Biochemist: The target is thiamine-phosphate synthase from Acetobacteraceae: MTGIGRFYPIAGTAEEVERVAALGARFIQLRFKSTDRAHIVEEVSRALASCRHYHAQLVVNDHWEVALEQGASYIHLGQEDLETADLTRIRRGGLKLGVSTHSHEELNKALAVKPDYVALGPIWETTLKVMPWKPQGLERVREWATLIDPLPLVAIGGVTLARCRSCLEAGAHSVAVVSDIFRHSDLEGQTRKWQQALGEVS

The starting design is an 83-residue minibinder: MSKEELKRFFLEGAREAYKLYKAARATDDEEPEERFLELMSRYFRVLDEVEDAGLDDLDTAAIELLLAIYREFVRLQYEKRRR

Co-folded model of the target and the binder:
Amino acid sequence: MTGIGRFYPIAGTAEEVERVAALGARFIQLRFKSTDRAHIVEEVSRALASCRHYHAQLVVNDHWEVALEQGASYIHLGQEDLETADLTRIRRGGLKLGVSTHSHEELNKALAVKPDYVALGPIWETTLKVMPWKPQGLERVREWATLIDPLPLVAIGGVTLARCRSCLEAGAHSVAVVSDIFRHSDLEGQTRKWQQALGEVS
Amino acid sequence: MSKEELKRFFLEGAREAYKLYKAARATDDEEPEERFLELMSRYFRVLDEVEDAGLDDLDTAAIELLLAIYREFVRLQYEKRRR
Repeated sequence: MTGIGRFYPIAGTAEEVERVAALGARFIQLRFKSTDRAHIVEEVSRALASCRHYHAQLVVNDHWEVALEQGASYIHLGQEDLETADLTRIRRGGLKLGVSTHSHEELNKALAVKPDYVALGPIWETTLKVMPWKPQGLERVREWATLIDPLPLVAIGGVTLARCRSCLEAGAHSVAVVSDIFRHSDLEGQTRKWQQALGEVS
Repeated sequence: MSKEELKRFFLEGAREAYKLYKAARATDDEEPEERFLELMSRYFRVLDEVEDAGLDDLDTAAIELLLAIYREFVRLQYEKRRR
């Protein structure tokens, strides 16, 4: 089982998961947005097969029931999903769990469910989604890394290639990335640069 | 105390509460586990108030509350050691 890595790409499709896995990413989230269960099952199944082929850890976002049914081993939940998910089934099914947080209140709730990692964001401003929170900043990364040590901390939100090392220096164990890789015109080149910048073992 | 000193003080309190929570969790004792999680939550609420209110908004009553929360933390830590 591959543990959490410094480089944590968050892909929107199974095709994107395969692309970064083939480039040596070892800890990859599938964040597939759909209300069609058959499409979710198909995407999770494909992503899981790709990650097994390339020896990467897949993390399934939100769709914990499908993750259980497909034999995934790792999920990520936001705060709303945490309120509604059957944590007893998740734990009994052997799923590892990551949780998003945006405030001290949310951190307290996340720690109560005994997660395998906590994510903090957005670190910088982002245009990918409407967020009610101000950017957290690197000082918040330092604070939370100190608070929850040795529980892994993931920094996410507005992180670019130029910024990613600073998250590690502030104490994050892992740096998650979405647009700076998956919306880059040269995905493969950008992925290699991220891996180099974070000192990811290949 | 300065605003930064107060923030550091309550952040350290929250860290200690989390350590006690983890220790309680390791013994699978739900009652102490829940108490330490609540203590951590109290530290977080005060920390947020210090950050939002600024130094000039603190008064004697607020300082007394902060000290009372700290004393409760020490008491719970001591009780845990005696088990």

Where do they meet?

Structural biologist: Binder helices 1 and 2 cover a largely helical target patch, where Leu107, Leu111, Leu147 and Ile148 lie beside polar His104, Asn108, Arg140 and Glu143. All structures and binding outcomes here are computed predictions, not measurements.

Biochemist: Binder Tyr18 touches target Leu111 and Ile148, Glu33 pairs with target Lys114, and Phe44 contacts target His104, Leu107, Asn108 and Leu147. Should I prioritize making Y18F/E33A/F44W?

Structural biologist: No, predicted binding falls sharply. No reliable pose emerges, and the three changes can't be separated.

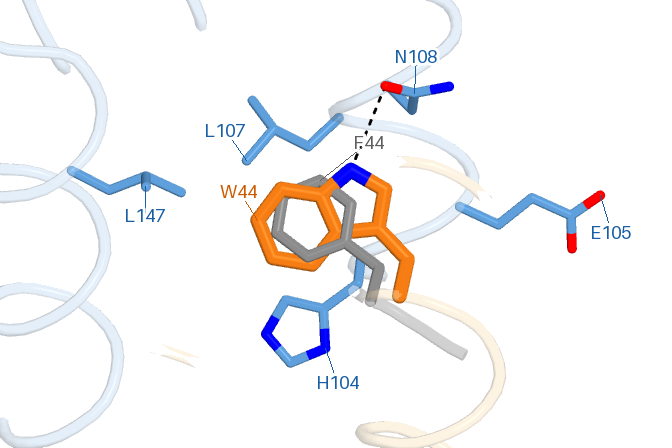
F44W is shown by target His104, Leu107, Asn108 and Leu147, with the old side chain gray, the new orange and the target blue. Dashes in these pictures mark polar contacts in a single prediction; only those that persist from model to model count as bonds in the text.

Biochemist: Binder Asp48, a turn from Phe44 on helix 2, hydrogen-bonds to target His104. Does F44A/D48L disrupt association?

Structural biologist: Yes, severely in the model, leaving the placement uncertain. Removing both aromatic packing and a hydrogen bond probably costs too much.

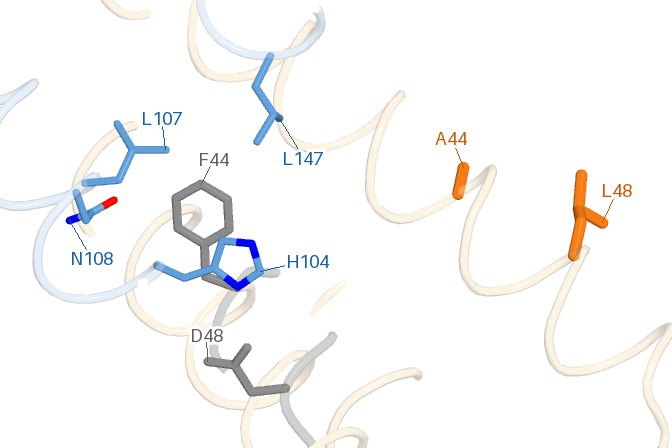
F44A/D48L is overlaid on the earlier pose, by target His104, Leu107, Asn108 and Leu147.

Biochemist: Leu37, on binder helix 2, rests against target Ala112. How does L37Y stack up against the starting design?

Structural biologist: Ahead on predicted binding, so it becomes the baseline. Tyrosine keeps that contact and adds packing and a hydrogen bond with target Asn108, probably thanks to its reach and hydroxyl. Binder Ser41 also bonds to Asn108, and binder Lys7 pairs with target Glu143, though the Glu33 salt bridge goes.

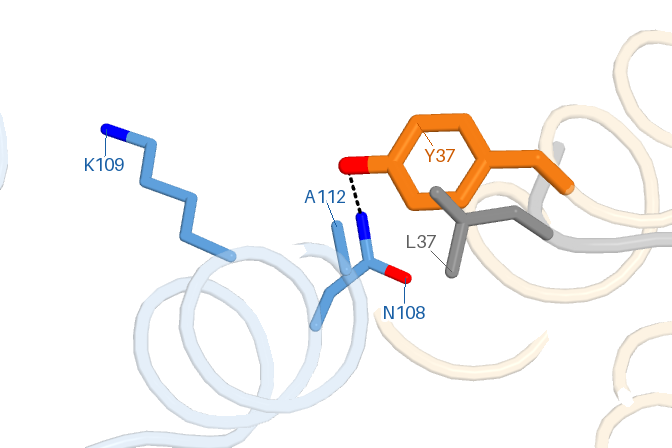
L37Y is shown with target Asn108, Lys109 and Ala112.

Biochemist: Glu51, on binder helix 2, forms a salt bridge with target Arg140. Is E51T likely to make the binder stickier?

Structural biologist: No, it's predicted to be far less sticky. Short, neutral threonine only grazes Arg140, suggesting that the charge pair matters.

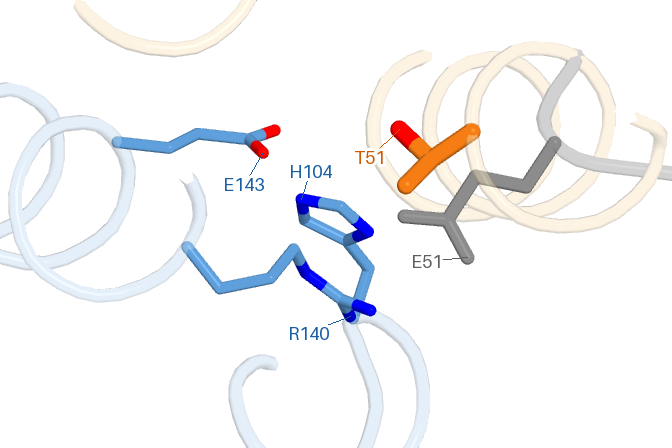
E51T is shown with target His104, Arg140 and Glu143.

Biochemist: Should I prioritize S41D, which replaces the binder serine bonded to target Asn108?

Structural biologist: No, expected binding drops steeply, with no dependable pose. A larger, charged group may fit poorly where the small hydroxyl sits.

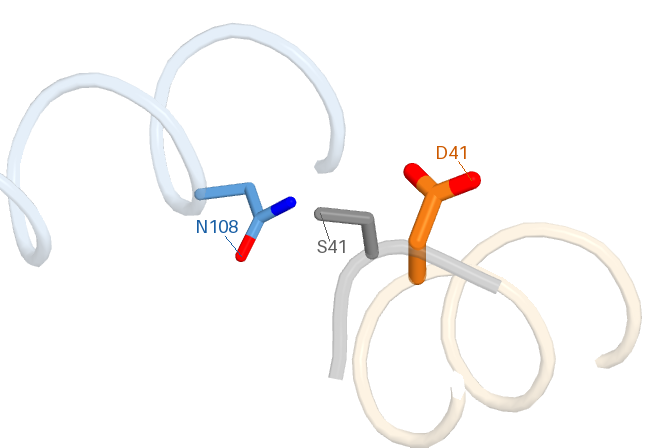
S41D is shown with target Asn108.

Biochemist: Binder Ala14 grazes target Leu147, Phe44 now also reaches target Leu111, and Asp48 bonds to target His104 and the His104 and Glu105 backbone. Does A14F/F44H/D48H disrupt association?

Structural biologist: Yes, modelled association suffers badly, and the pose is unresolved. Histidine may be a poor substitute for both a greasy ring and a carboxylate, though added bulk at 14 could contribute.

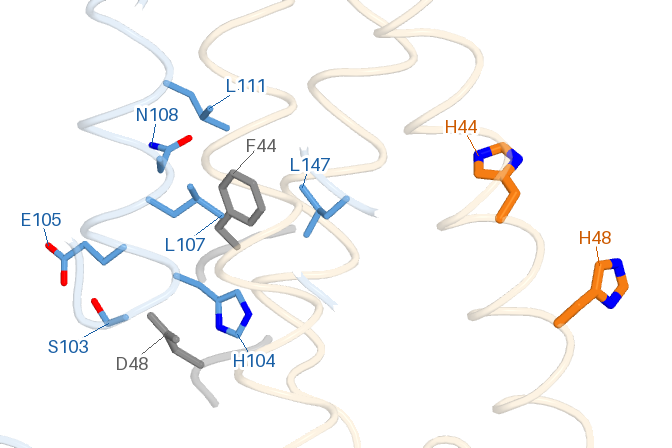
F44H/D48H is overlaid on the earlier pose, by target His104, Glu105, Leu107 and Leu147.

Biochemist: Binder Tyr18 and Met40 both lean on target Leu111. How does Y18F/M40E compare with the baseline?

Structural biologist: Far behind in predicted binding, without a trustworthy pose. I suspect the charge beside leucine, but the missing hydroxyl could matter too.

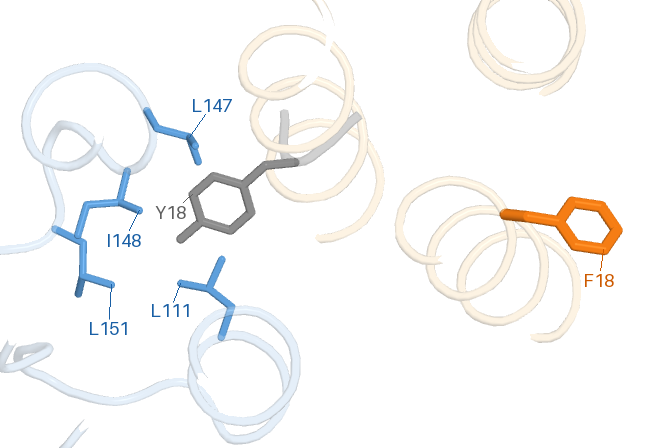
Y18F is overlaid on the earlier pose, by target Leu111, Leu147, Ile148 and Leu151.

Biochemist: Is D48Y alone, replacing the binder carboxylate bonded to target His104 and Glu105, likely to be stickier?

Structural biologist: No, much less sticky by prediction, with no clear placement. Tyrosine presumably can't reproduce aspartate's close hydrogen bonds to the backbone.

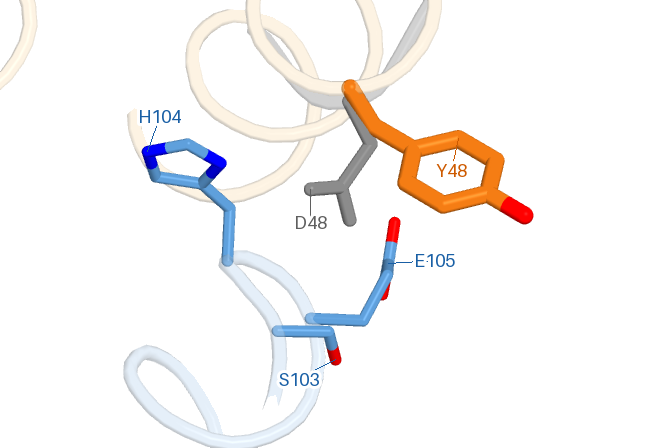
D48Y is shown with target Ser103, His104 and Glu105.

Biochemist: Binder Arg25 lies against the similarly charged target Lys114, and Leu47 against target His104. Is R25Q/L47H worth prioritizing?

Structural biologist: No, computed binding falls heavily, and no convincing pose appears. Lost packing may outweigh any relief from repulsion, but either change could be responsible.

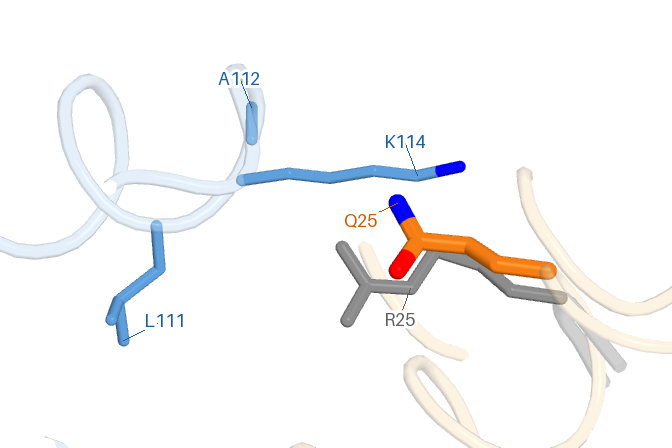
R25Q is shown with target Leu111, Ala112 and Lys114.

Biochemist: Binder Asp48 holds target His104 and Glu105, while Glu51 pairs with target Arg140. Does D48Y/E51D disrupt association?

Structural biologist: No, predicted association improves, making this the baseline. Tyr48 lies against target Ser103 and Glu105. Asp51 keeps the salt bridge, adds a backbone hydrogen bond to Arg140 and touches target His104, despite nearing the target's negative Glu143. Binder Asp52 now bonds to His104, perhaps taking over from Asp48, which could explain how E51D rescues D48Y.

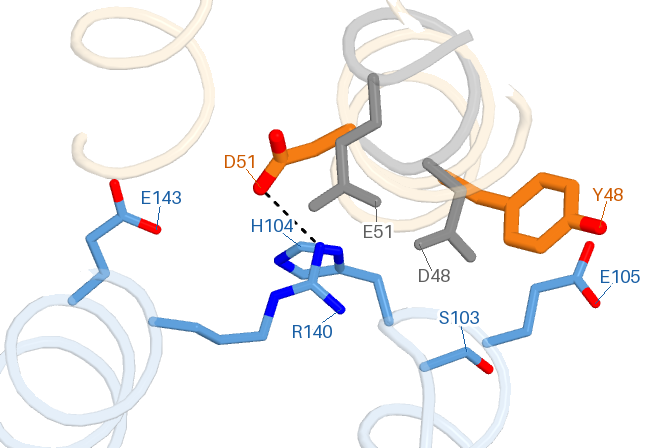
D48Y/E51D is shown with target Ser103, His104, Glu105, Arg140 and Glu143.

Biochemist: On binder helix 1, Tyr18 contacts target Leu111 and Ile148, and Lys22 brushes target Asp149 and Pro150. How does Y18V/K22N stack up?

Structural biologist: Behind the baseline on modelled binding. Val18 retains only Leu111, and Asn22 has no lasting contact. Valine may be too short to span both hydrophobic residues, though contacts shift elsewhere too.

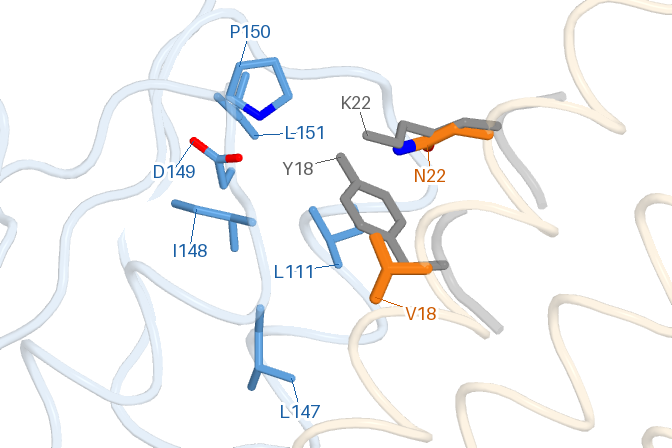
Y18V/K22N is shown with target Leu111, Ile148, Asp149 and Pro150.

Biochemist: Binder Ala14 skims target Leu147, while Arg15 lies across target Thr146 and Leu147. Is A14I/R15L likely to be stickier?

Structural biologist: No, it's expected to be less sticky. The binder sits differently, and neither new residue holds a contact, so extra hydrophobicity apparently isn't enough.

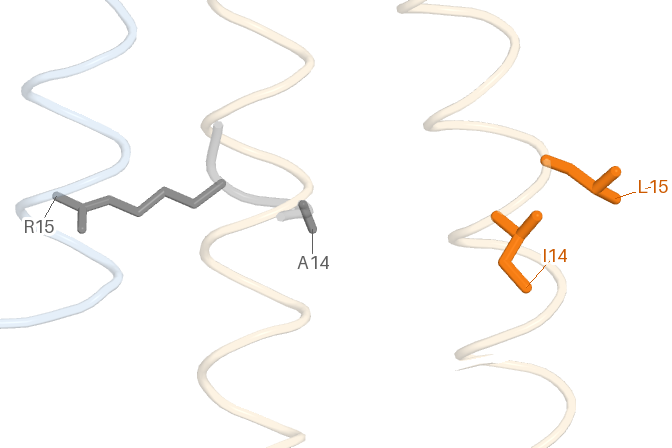
A14I/R15L is shown with the old binder overlaid on the variant's pose and no target residue near enough to draw.

Biochemist: Binder Tyr18, Met40 and Phe44 all meet target Leu111. Should I prioritize Y18F/M40K/F44L?

Structural biologist: No, predicted binding plunges, and the pose is unreliable. A charge at 40 and a smaller side chain at 44 plausibly spoil the hydrophobic cluster, although Y18F also recurs.

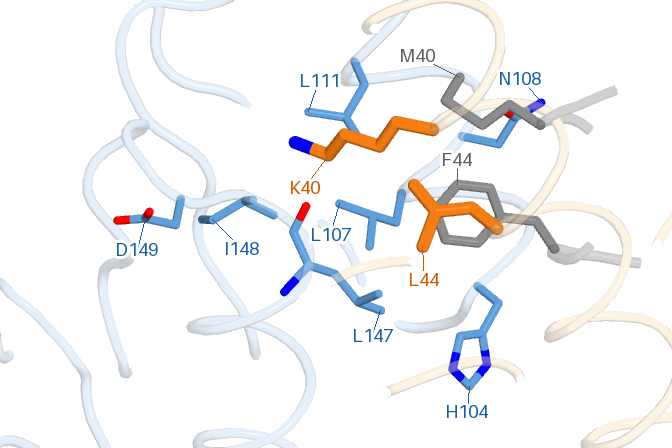
M40K/F44L is shown with target His104, Leu107, Leu111 and Leu147.

Biochemist: Binder Tyr37 bonds to target Asn108, Phe44 covers the target leucines, and Tyr48 touches target Ser103 and Glu105. Does Y37F/F44K/Y48N disrupt association?

Structural biologist: Yes, the predicted disruption is large, with no settled pose. Lysine among leucines is a likely penalty, possibly compounded by losing the hydroxyl at 37.

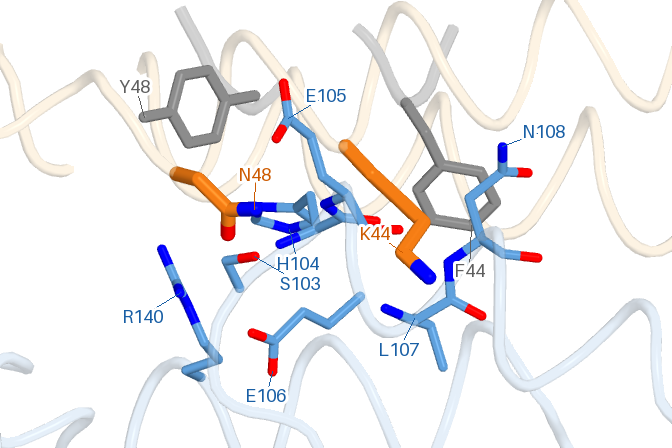
F44K/Y48N is overlaid on the earlier pose, by target Ser103, His104, Glu105 and Leu107.

Biochemist: Binder Tyr21 touches target Ala112, while Phe44 and Leu47 share target His104. Where does Y21D/F44W/L47I stand against the baseline?

Structural biologist: Far behind on computed binding, with no credible placement. Tryptophan may crowd the patch, or aspartate may suit its nonpolar neighbor poorly.

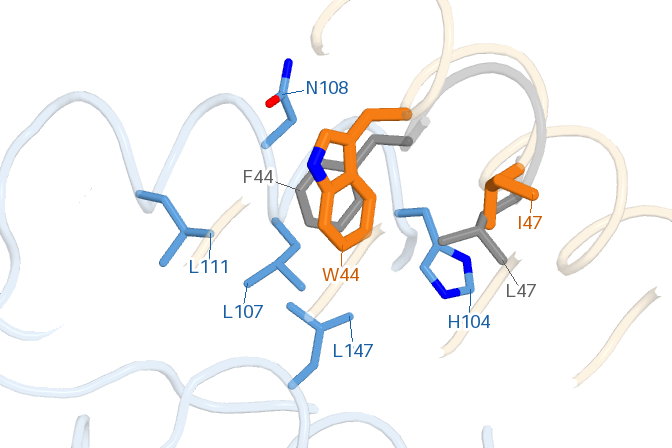
F44W/L47I is overlaid on the earlier pose, by target His104, Leu107, Leu111 and Leu147.

Biochemist: Binder Tyr48 rests on target Ser103 and Glu105, while binder Val46 and Ile69, on helices 2 and 3, lack stable target contacts. Is V46Q/Y48D/I69T likely to be stickier?

Structural biologist: Yes, it's predicted to be stickier and becomes the baseline. Asp48 regains its hydrogen bonds to target His104 and Glu105, although binder Met40 and Asp51 lose contacts. Those bonds may explain the gain, but Gln46 and Thr69, still off the interface, could help indirectly.

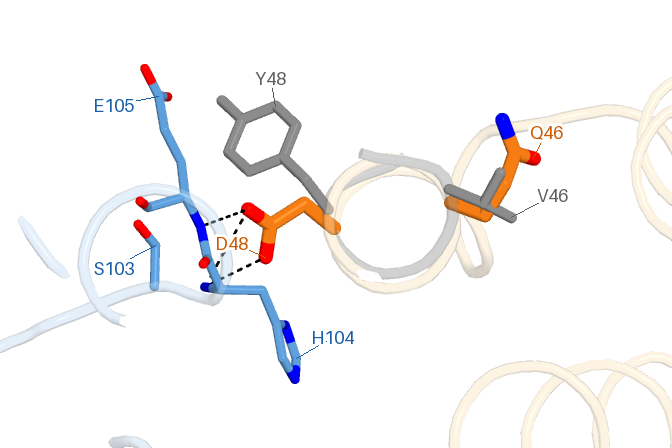
V46Q/Y48D is shown with target Ser103, His104 and Glu105.

Biochemist: Binder Lys22 hardly reaches target Asp149 and Pro150. Should I prioritize K22R?

Structural biologist: There's no particular reason to; predicted binding is about the same, so the baseline stays. Arginine bonds to the Asp149 backbone, perhaps too peripherally to matter.

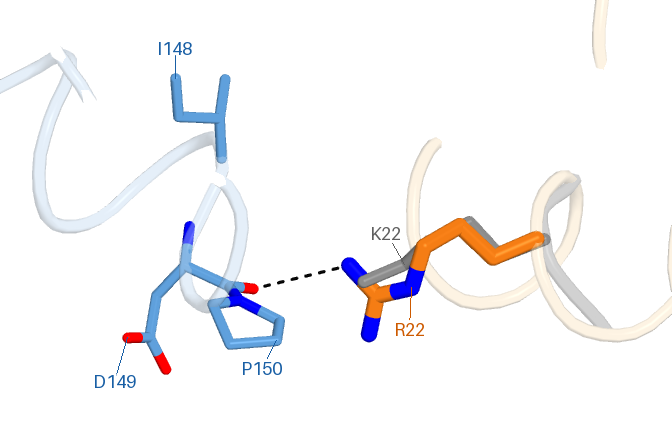
K22R is shown with target Ile148, Asp149 and Pro150.

Biochemist: Leu11, on binder helix 1, sits against target Glu143. Does L11V disrupt association?

Structural biologist: Yes, modelled association weakens. Valine keeps that contact and adds target Leu147, but binder Lys7 loses its salt bridge to Glu143, which may cost more.

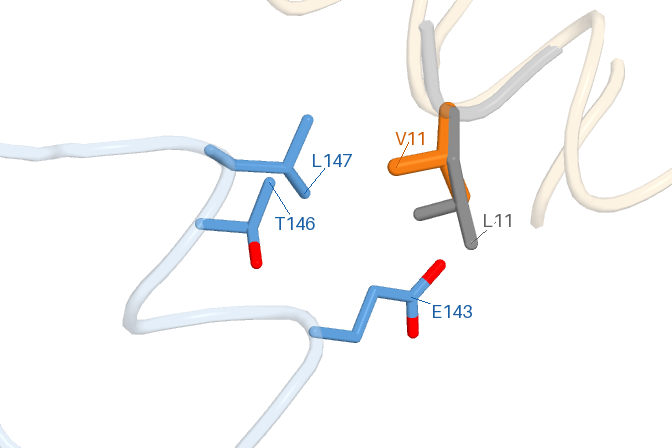
L11V is shown with target Glu143, Thr146 and Leu147.

Biochemist: Which design comes out best?

Structural biologist: The one carrying L37Y/V46Q/E51D/I69T, with a confidently modelled interface and far better predicted binding than the start: MSKEELKRFFLEGAREAYKLYKAARATDDEEPEERFYELMSRYFRQLDEVDDAGLDDLDTAAIELLLATYREFVRLQYEKRRR

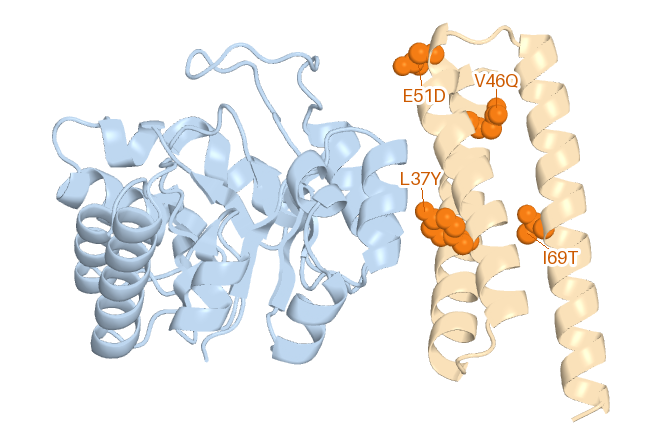
The final complex shows the target in pale blue, the binder in pale orange and side chains that differ from the start as orange spheres.

Biochemist: So what does this target want from a binder?

Structural biologist: The predictions favor a hydrophobic center, with binder Phe44 and Tyr18 over the target's leucines and Ile148, flanked by binder Arg15 and Leu47. Those positions only change in combination, so their individual importance is inferred.

Around that center, they favor binder Tyr37 and a small Ser41 bonding to target Asn108, Asp48 holding target His104 and Glu105, and Leu11 and Lys7 meeting target Glu143. An acid at binder position 51, near target Arg140, also looks preferable, although Asp51 isn't among the final model's main contacts.

They argue against aspartate at 41, threonine at 51, valine at 11 and tyrosine at 48 without Asp51. Less directly, they discourage putting a charge at 40 or replacing Phe44.